# Reading a nanobody interface one mutation at a time

The target is a bacterial Type I restriction modification DNA specificity domain-containing protein, and the binder is a nanobody. Residues are numbered straight along each chain shown.

Target sequence: MKLIPQKKFFNYFEYLMKKSEDFILFKDLFNIRAGNYLYSNAYQEGITPYITASNKNNGINSRIDLKPEFSKNSITTEKINCTVFYQAENYCASSDINIFNPKFKFNYKIGLFIATVINFNENFRWNYGRQSRVGDSNKIKIKLPIKGNELGPVINIDKLYHREGYIPDFEFMENYIDSLPYGDLLAEIL

Starting nanobody sequence: QVQLQESGGGLVQAGGSLRLSCAASRSIDNALSLNWYRQPPGMQRELVATIYFTGKTKYADSVKGRFTISRDRARNTVYLQMNSLKPEDTGVYYCNANIPSPSGGYSIDYWGQGTQVTVSS

Co-folded model of the target and the binder:
Amino acid sequence: MKLIPQKKFFNYFEYLMKKSEDFILFKDLFNIRAGNYLYSNAYQEGITPYITASNKNNGINSRIDLKPEFSKNSITTEKINCTVFYQAENYCASSDINIFNPKFKFNYKIGLFIATVINFNENFRWNYGRQSRVGDSNKIKIKLPIKGNELGPVINIDKLYHREGYIPDFEFMENYIDSLPYGDLLAEIL
Amino acid sequence: QVQLQESGGGLVQAGGSLRLSCAASRSIDNALSLNWYRQPPGMQRELVATIYFTGKTKYADSVKGRFTISRDRARNTVYLQMNSLKPEDTGVYYCNANIPSPSGGYSIDYWGQGTQVTVSS
């Protein structure tokens, strides 16, 4: 599922993110693997989403009768247009699709937030497209809000998420999705 | 820095009403959320009501239909109207504002000192 922010929402978000910290998307946050292409004669109609290089319908090209290969609560990108979707169902995916399995606390709200940030960041999409084609996905970065208090950023001494110890503000991400007109409704549907 | 000051607490009989106010020392128009929490005797602090910067509101199930959060932007004040009060609503009520840091990149929670609400049976 892809949440398309309105212009007011995106402008306010950019204001908040102006001093956000870069996270290495694939090294610090996700494990990545490619999907496995399925020829059309290898399956029939069923219930399992088959994710391909599509910008629409959450990337679902068809529903097939095969056992899902990839777990829900993950993010998919297609390698050509770099469109990013949060996947709420277990699925199969084509070889043109990268699957991002989170290394951290992850739910659909955090997934929708991250997908939205990526989809509307043209500099990220340009760098991702270049890096994924040359096979160096470990250098692709995303800006995320960080946890802080009146004394400044909160630092994790074990550096679980960032080399400087910054912590993604997952509660901010969840609250921001909840603040949208249909955030509560999405929780009921997913 | 933002200072929050709650008022309007007190002793009330079950079935009664109270209106809590939380005045901010400066503009809170840029707050991502304004919140009321409560801490019942011997229990952990719990979220009661939220109003987001979009105007959307959210309530704990235990208070839905009885409590209403609102704000007055001109007075930099957030309110909690509490109707049909029950003894279970007894506790210290805290105002909270989640506000973007001046330097950006994160948000900061500001808390009031709390106001006691006691609902007698």

No binding is measured here: the structures are computed, and the effect of each mutation is inferred from how confident a structure prediction model is in the resulting interface.

## 1. Y52R

Position 52 sits in CDR2 of the nanobody. What happens when its tyrosine, an aromatic residue with a polar tip, becomes a long, positively charged arginine?

Prediction: Y52R is a poorer predicted binder than the starting design, which stays the current lead. The model settles on no trustworthy placement for either version, so there are no dependable contacts to compare. The contacts therefore can't explain the drop.

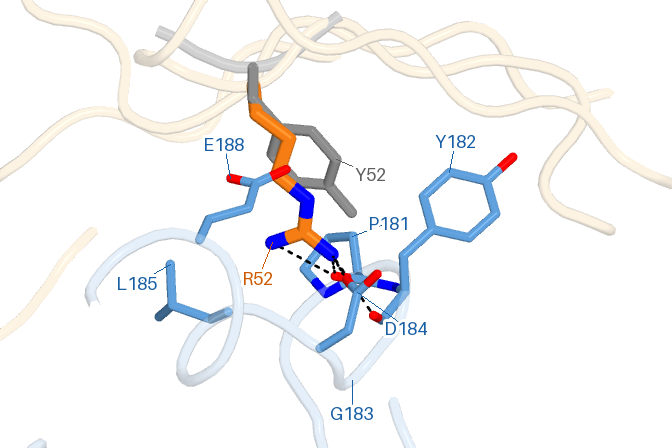
Y52R with the target's P181, Y182, G183, D184, L185 and E188 in blue, the old side chain in gray and the new one in orange, the old binder being laid onto the new pose. Dashes in these pictures mark polar contacts in a single prediction; the discussion ignores those that don't recur across predictions.

## 2. Y52L

The same CDR2 position now receives leucine, which is smaller than tyrosine, greasy and uncharged. How does this candidate compare with the starting design?

Prediction: Y52L ranks higher and becomes the current lead. The binder now has a modelled position on the target, with L52 resting against the target's N175, D178 and S179. Because the starting design has no reliable placement, what Y52 did before is unknown. Leucine's lack of charge may help it settle here more easily than arginine, but that is only an inference.

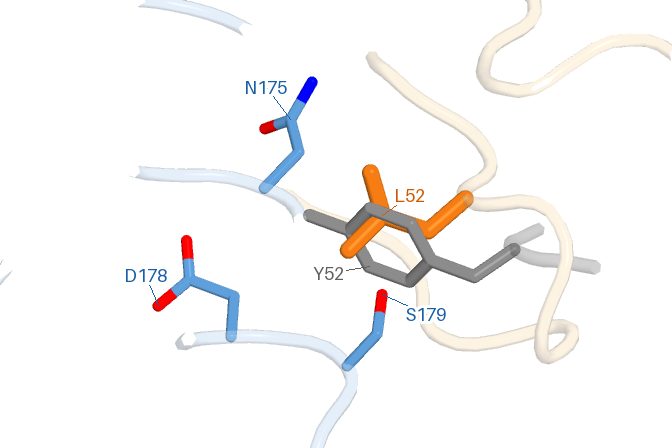
Y52L beside the target's N175, D178 and S179.

## 3. S107F

Position 107 lies in CDR3, where the current lead has a small, polar serine. What does a large aromatic phenylalanine do in its place?

Prediction: S107F is a poorer predicted binder, so S107 stays. In the lead, the backbone at S107 pairs with the backbone of the target's G148, and the residue also hydrogen-bonds to D169. With F107, the model no longer offers a dependable arrangement. Phenylalanine is much bulkier than serine and can't form a side-chain hydrogen bond, which probably makes it a difficult replacement at this spot.

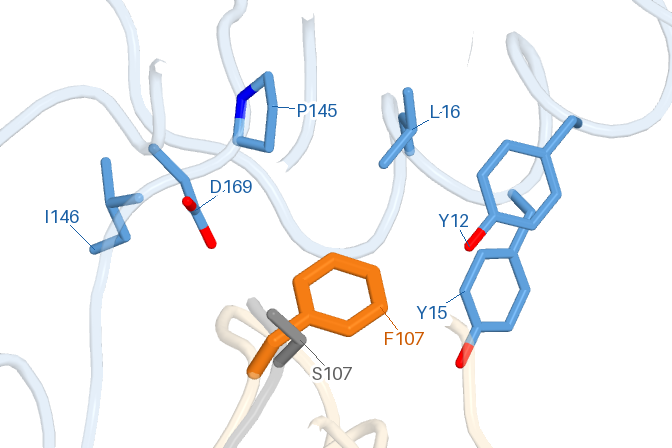
S107F with the target's Y12, Y15, L16, P145, I146 and D169.

## 4. I108P

Next door in CDR3, I108 is a greasy, branched residue. Can proline, which is smaller and more rigid, take over?

Prediction: I108P ranks lower than the current lead, and I108 is kept. The isoleucine lies against the target's N149 and E150, and the proline version has no reliable placement to show what replaces that contact. A likely reason is that proline offers less greasy surface and stiffens the loop.

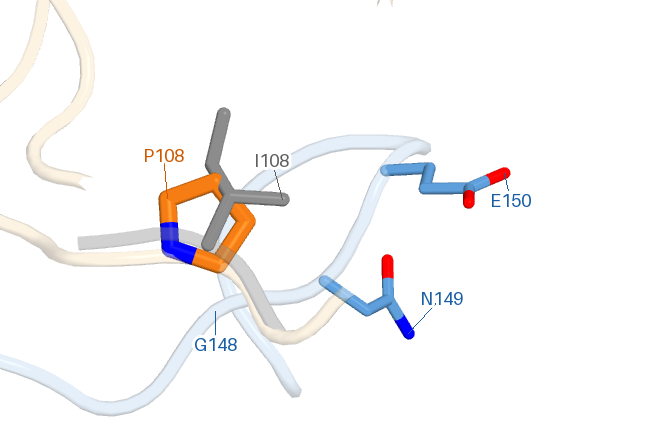
I108P beside the target's G148, N149 and E150.

## 5. K56D

K56, in CDR2, carries a positive charge. What if it becomes aspartate, which is shorter and negatively charged?

Prediction: K56D is a far poorer predicted binder, and the current lead keeps its lysine. The side chain of K56 hydrogen-bonds to the backbone of the target's D178 and L180. With D56, the model loses its confident view of the interface altogether. The target's D178 is itself acidic, so a second negative charge beside it is probably unwelcome.

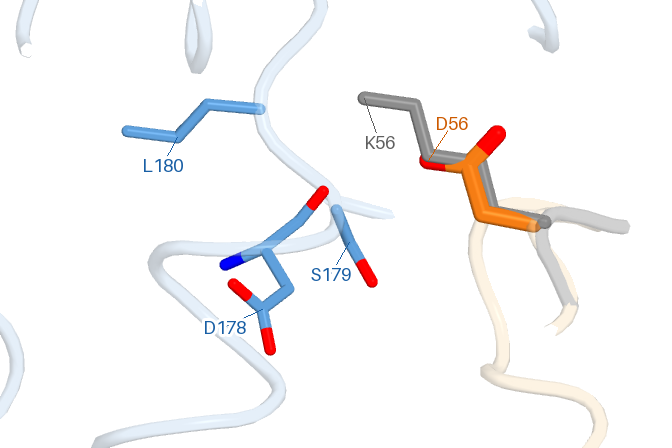
K56D with the target's D178, S179 and L180, the variant being laid onto the earlier design's pose.

## 6. N30V

N30 is a polar residue in CDR1. Does it matter if greasy valine replaces it?

Prediction: N30V ranks level with the current lead, so the lead doesn't change. N30 hydrogen-bonds to the target's Y12 through its backbone, not its side chain. V30 has no lasting contact with the target, yet the ranking hardly moves. This suggests that the backbone link adds little in this version of the design, though the contacts don't show what makes up for its loss.

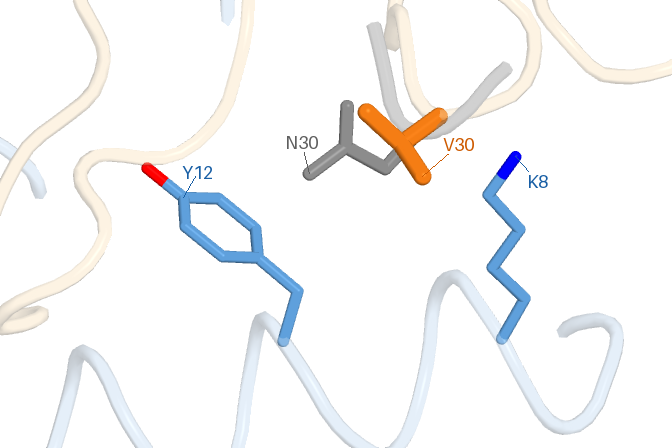
N30V with the target's K8 and Y12.

## 7. S107M

Position 107 comes up again, this time with methionine, which is long, slim and mostly greasy. How does it fare against serine?

Prediction: S107M is a better predicted binder and becomes the current lead. The hydrogen bond from S107 to the target's D169 disappears, but M107 lies against L16, D169 and F172. The backbone pairing with G148 remains, and a similar one with I146 joins it.

Not every change looks favorable. The binder's D109 now sits near D169, which has the same charge, while K56 loses its bond to the backbone of L180 and G104 loses its backbone bond to Y15. The likely benefit is reach: methionine extends to target residues that serine is too short to cover.

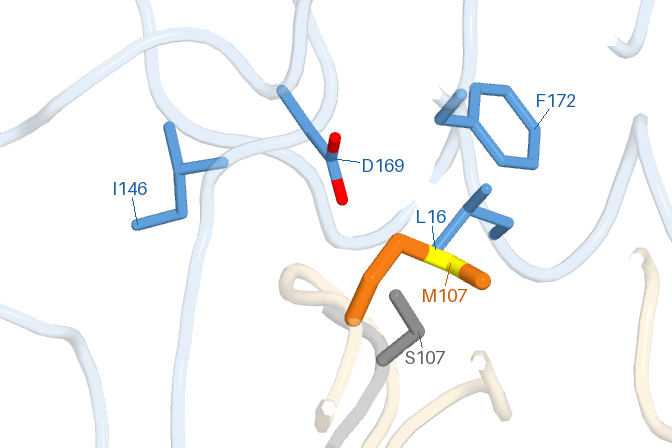
S107M with the target's L16, I146, D169 and F172.

## 8. L32F

L32 is a greasy CDR1 residue. What does swapping it for phenylalanine, which is also greasy but aromatic, do?

Prediction: L32F ranks higher and is carried forward in the new current lead. L32 touches the target's F9, F172 and N175. F32 gives up F9, keeps F172 and N175, and adds Y12 and Y176. An aromatic ring among the target's aromatic side chains is a plausible match, and probably a better one than leucine.

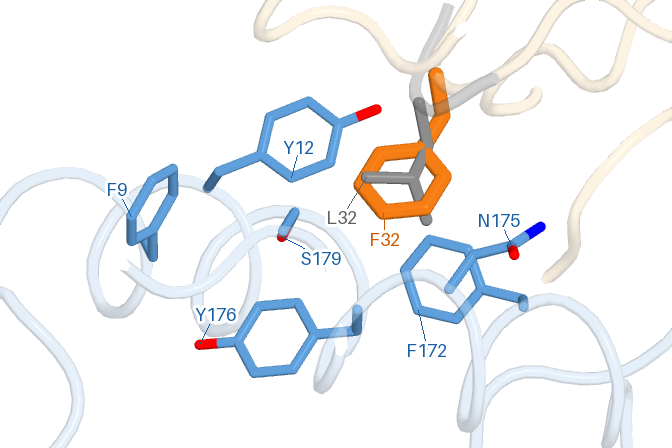
L32F with the target's F9, Y12, F172, N175, Y176 and S179.

## 9. L52Y

This mutation returns position 52 to the tyrosine of the starting design, now alongside F32 and M107. Does tyrosine suit the altered binder?

Prediction: L52Y is a better predicted binder, and the current lead now carries Y52. At the position itself, contact shrinks slightly: Y52 still meets the target's D178 and S179 but leaves N175.

The neighbors shift too. F32 reaches S179, F53 meets Y12, and the side chain of T54 hydrogen-bonds to the backbone of S179. On the other side of the ledger, Y37 loses its bond to E171, and K58 loses its contacts with N175 and D178. The gain may come from this wider rearrangement, since the contacts of residue 52 alone don't explain it.

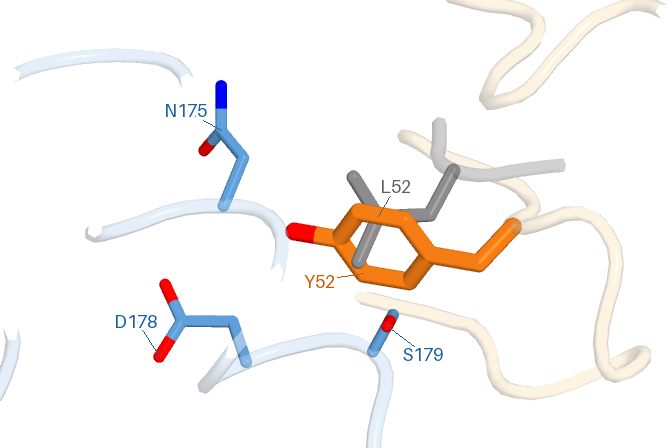
L52Y beside the target's N175, D178 and S179.

## 10. N30D

Back in CDR1, can N30 become aspartate, which is similar in size but negatively charged?

Prediction: N30D is on a par with the current lead and isn't adopted. The backbone hydrogen bond to the target's Y12 is there before and after, and Y52 picks up contact with N175. As the link to Y12 belongs to the backbone, changing the side chain probably matters little.

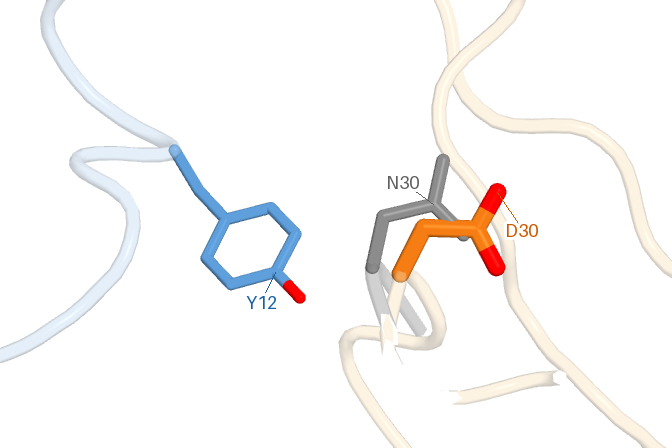
N30D beside the target's Y12.

## 11. G105N

G105 is a CDR3 glycine, with no side chain to offer. Does asparagine, which is larger and polar, add anything?

Prediction: G105N neither gains nor loses ground, so the current lead keeps its glycine. The backbone pairing with the target's I146 survives, and N105 also leans on I146 with its new side chain. Elsewhere, T54 gains contact with F9. The contacts don't explain why these additions bring no higher rank.

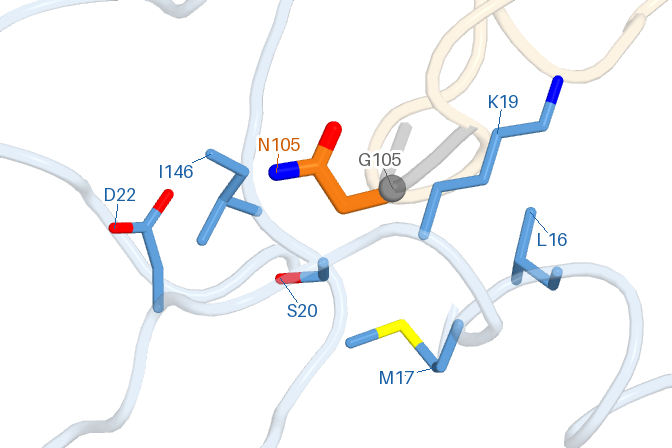
G105N with the target's L16, M17, K19, S20, D22 and I146.

## 12. M107F

Phenylalanine is tried at position 107 once more, now replacing methionine. Does the ring do better in this version of the binder?

Prediction: M107F ranks lower, and M107 stays in the current lead. M107 touches the target's L16 and F172, and F107 keeps both while adding Y12. More contact does not bring a better prediction here. The broad, stiff ring may fit less comfortably than slim methionine, although the contact pattern doesn't prove it.

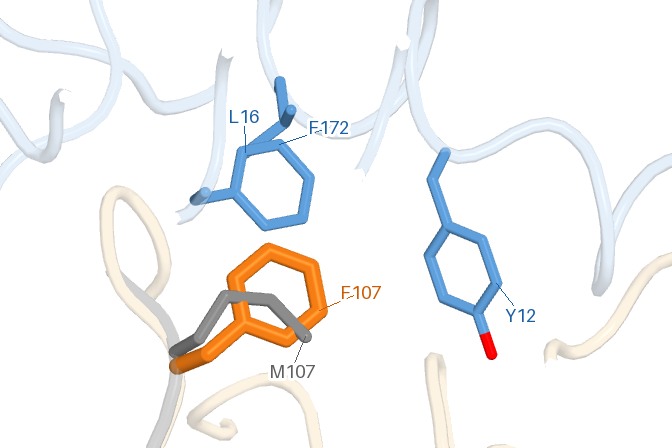
M107F with the target's Y12, L16 and F172.

## 13. F32W

F32 is already aromatic. What happens when it becomes tryptophan, which is aromatic too but larger?

Prediction: F32W is a far poorer predicted binder, so the current lead holds on to F32. That phenylalanine is well embedded, touching the target's Y12, F172, N175, Y176 and S179, with a backbone hydrogen bond to Y12 as well. For W32, the model finds no arrangement it trusts. Tryptophan's extra bulk is the likeliest problem, since its aromatic character is shared with phenylalanine.

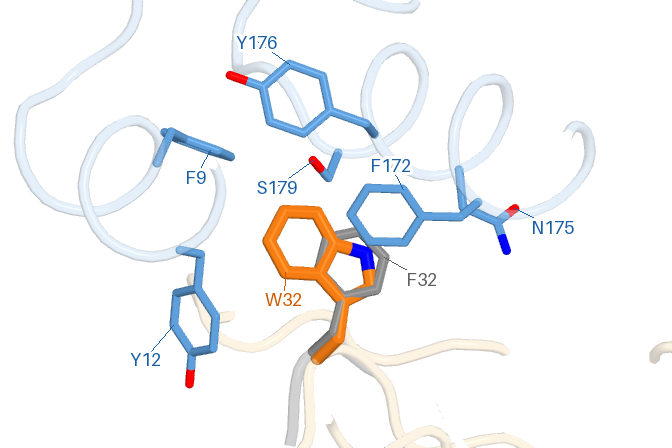
F32W with the target's F9, Y12, F172, N175, Y176 and S179.

## 14. M107Q

Glutamine is about as long as methionine, but polar. Can it stand in at position 107?

Prediction: M107Q ranks about the same as the current lead, which keeps methionine. Q107 holds on to the target's F172 but lets go of L16, while T54 gains contact with F9. The similar length and slimness of the two side chains may explain why the swap is tolerated.

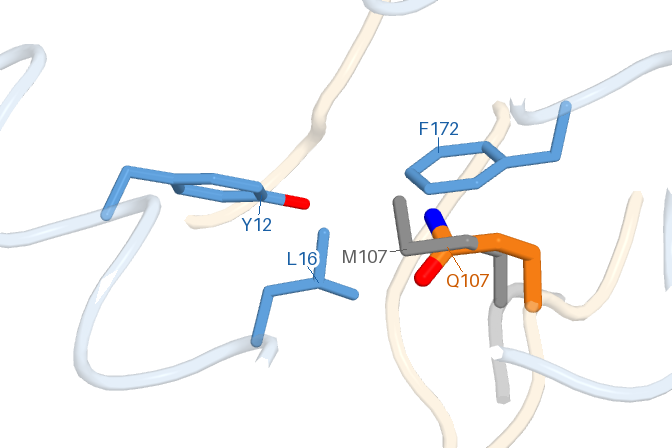
M107Q with the target's Y12, L16 and F172.

## 15. I28L and Y110M

Two mutations arrive together: I28L in CDR1, a swap between greasy residues of equal size, and Y110M in CDR3, which trades an aromatic ring for a flexible chain. What does the pair do?

Prediction: the double mutant is a better predicted binder, and both mutations enter the current lead. Residue 28 has no lasting contact with the target in either form. Y110 rests against the target's E150, whereas M110 only grazes it. Elsewhere, the backbone of P102 gains a hydrogen bond to K19, and K56 loses its contact with D178.

The contacts don't clearly explain the improvement, and since the two mutations are never separated, neither can claim it.

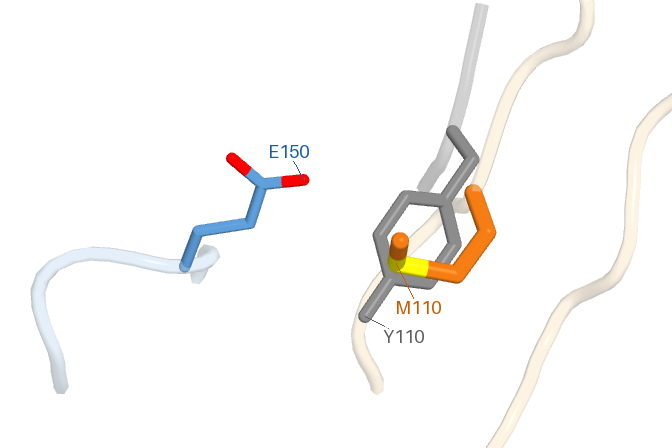
Y110M beside the target's E150.

## 16. Y52S

At position 52, tyrosine now gives way to serine, which is small and polar. Is that enough for this part of CDR2?

Prediction: Y52S is a far poorer predicted binder, and the current lead keeps Y52. The tyrosine sits against the target's D178 and S179, while S52 has only a faint contact with I47. Losses appear elsewhere too: N30 leaves Y15, the backbone of P102 loses its bond to K19, and I108 leaves E150. Serine is probably too small to provide the surface that tyrosine does.

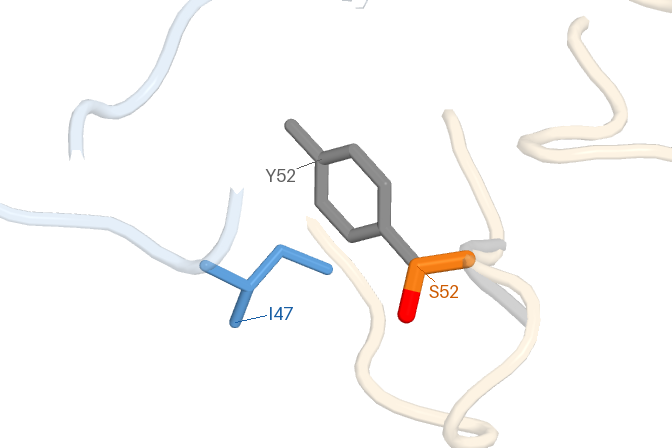
Y52S with the target's I47, the old binder being laid onto the new pose.

## 17. N30D and G105S

N30D returns, this time paired with G105S, which gives the CDR3 glycine a small polar side chain. How does the pair rank?

Prediction: the double mutant ranks lower, and neither mutation is kept. Residue 30 looks unchanged, with its backbone bond to the target's Y12 and its contact with Y15 both intact. At position 105, the backbone pairing with I146 persists and S105 adds side-chain contact there, but the pairing with L16 is gone.

That loss may contribute. Still, G105S is never tried alone, so the blame can't be assigned.

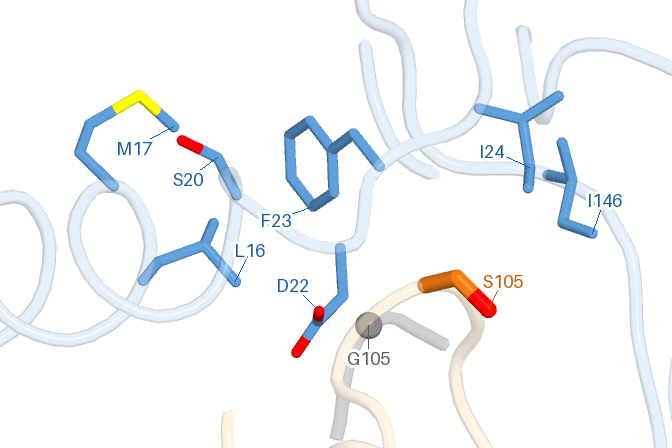
G105S with the target's L16, M17, S20, D22, F23, I24 and I146.

## 18. Y52L

Leucine is tried at position 52 again, now in a binder that also carries L28, F32, M107 and M110. Does it compete with tyrosine here?

Prediction: Y52L is a poorer predicted binder, so Y52 stays. L52 touches the target's D178 and S179 as tyrosine does, and N175 besides. Y37 gains a hydrogen bond to E171, and F53 gains contact with F9 and S179. Against that, N30 leaves Y15, and F32 loses both its backbone bond to Y12 and its contact with S179. Tyrosine may suit this version because it leaves F32 better placed, but that is an inference.

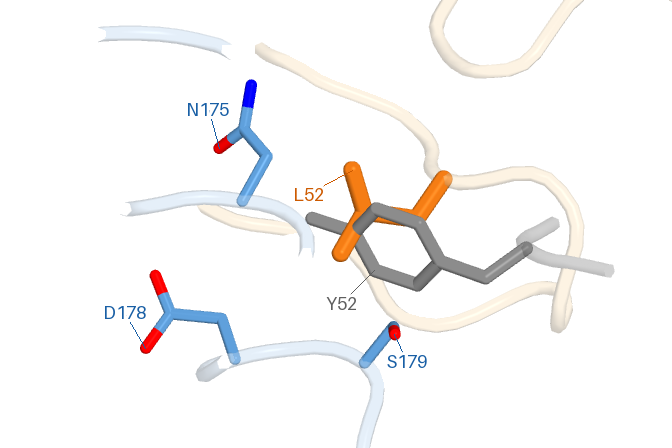
Y52L beside the target's N175, D178 and S179.

## The best design

The overall best is the candidate from trial 15, a far better predicted binder than the starting design. It differs from the start by I28L, L32F, S107M and Y110M; position 52 is back to its original tyrosine. The model is confident in this interface, though whether the nanobody really binds is unknown.

Final nanobody sequence: QVQLQESGGGLVQAGGSLRLSCAASRSLDNAFSLNWYRQPPGMQRELVATIYFTGKTKYADSVKGRFTISRDRARNTVYLQMNSLKPEDTGVYYCNANIPSPSGGYMIDMWGQGTQVTVSS

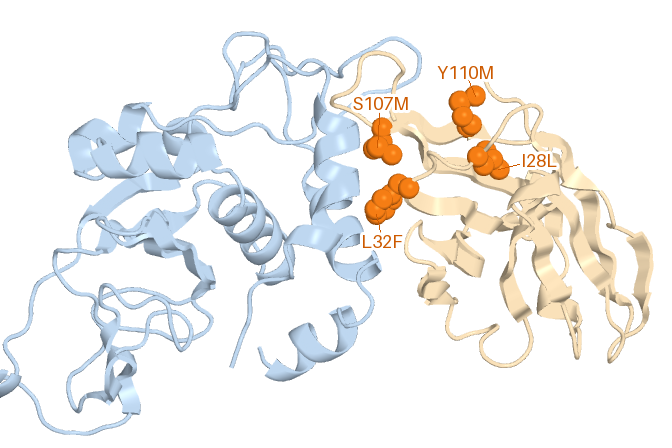
The whole final complex, with the target in pale blue, the binder in pale orange and the side chains that differ from the start as orange spheres.

## What this target wants from a binder

The predictions favor an aromatic residue of moderate size at position 32, facing the target's Y12, F172 and Y176. Phenylalanine ranks above leucine, while the larger tryptophan ranks far lower.

Position 107 favors a long, slim side chain near L16 and F172. Methionine ranks above serine, glutamine roughly matches methionine, and phenylalanine ranks lower in both settings tried.

Position 52, beside D178 and S179, depends on its surroundings. Leucine helps the starting design, but tyrosine is favored once F32 and M107 are present. Serine appears too small, and arginine ranks lower in the one setting where it is tried.

At position 56, the predictions favor a positive charge. In the final model, K56 bonds to the backbone of D178 and L180 and forms a salt bridge with D184. A negative charge there is the thing to avoid. At position 108, greasy isoleucine beside N149 and E150 is favored over proline.

Positions 30 and 105 meet the target largely through their backbones. Valine or aspartate at 30, and asparagine at 105, change little when tried alone, while G105S remains uncertain because it is tested only alongside N30D. The benefit of I28L with Y110M is likewise shared and unexplained.

Y106 touches I146, G148, G152 and P153 in the final model, but it is never mutated, so its importance is untested. The broader lesson is that more contact does not guarantee a better prediction: the size, shape and charge of a side chain matter too, and so do the residues around it.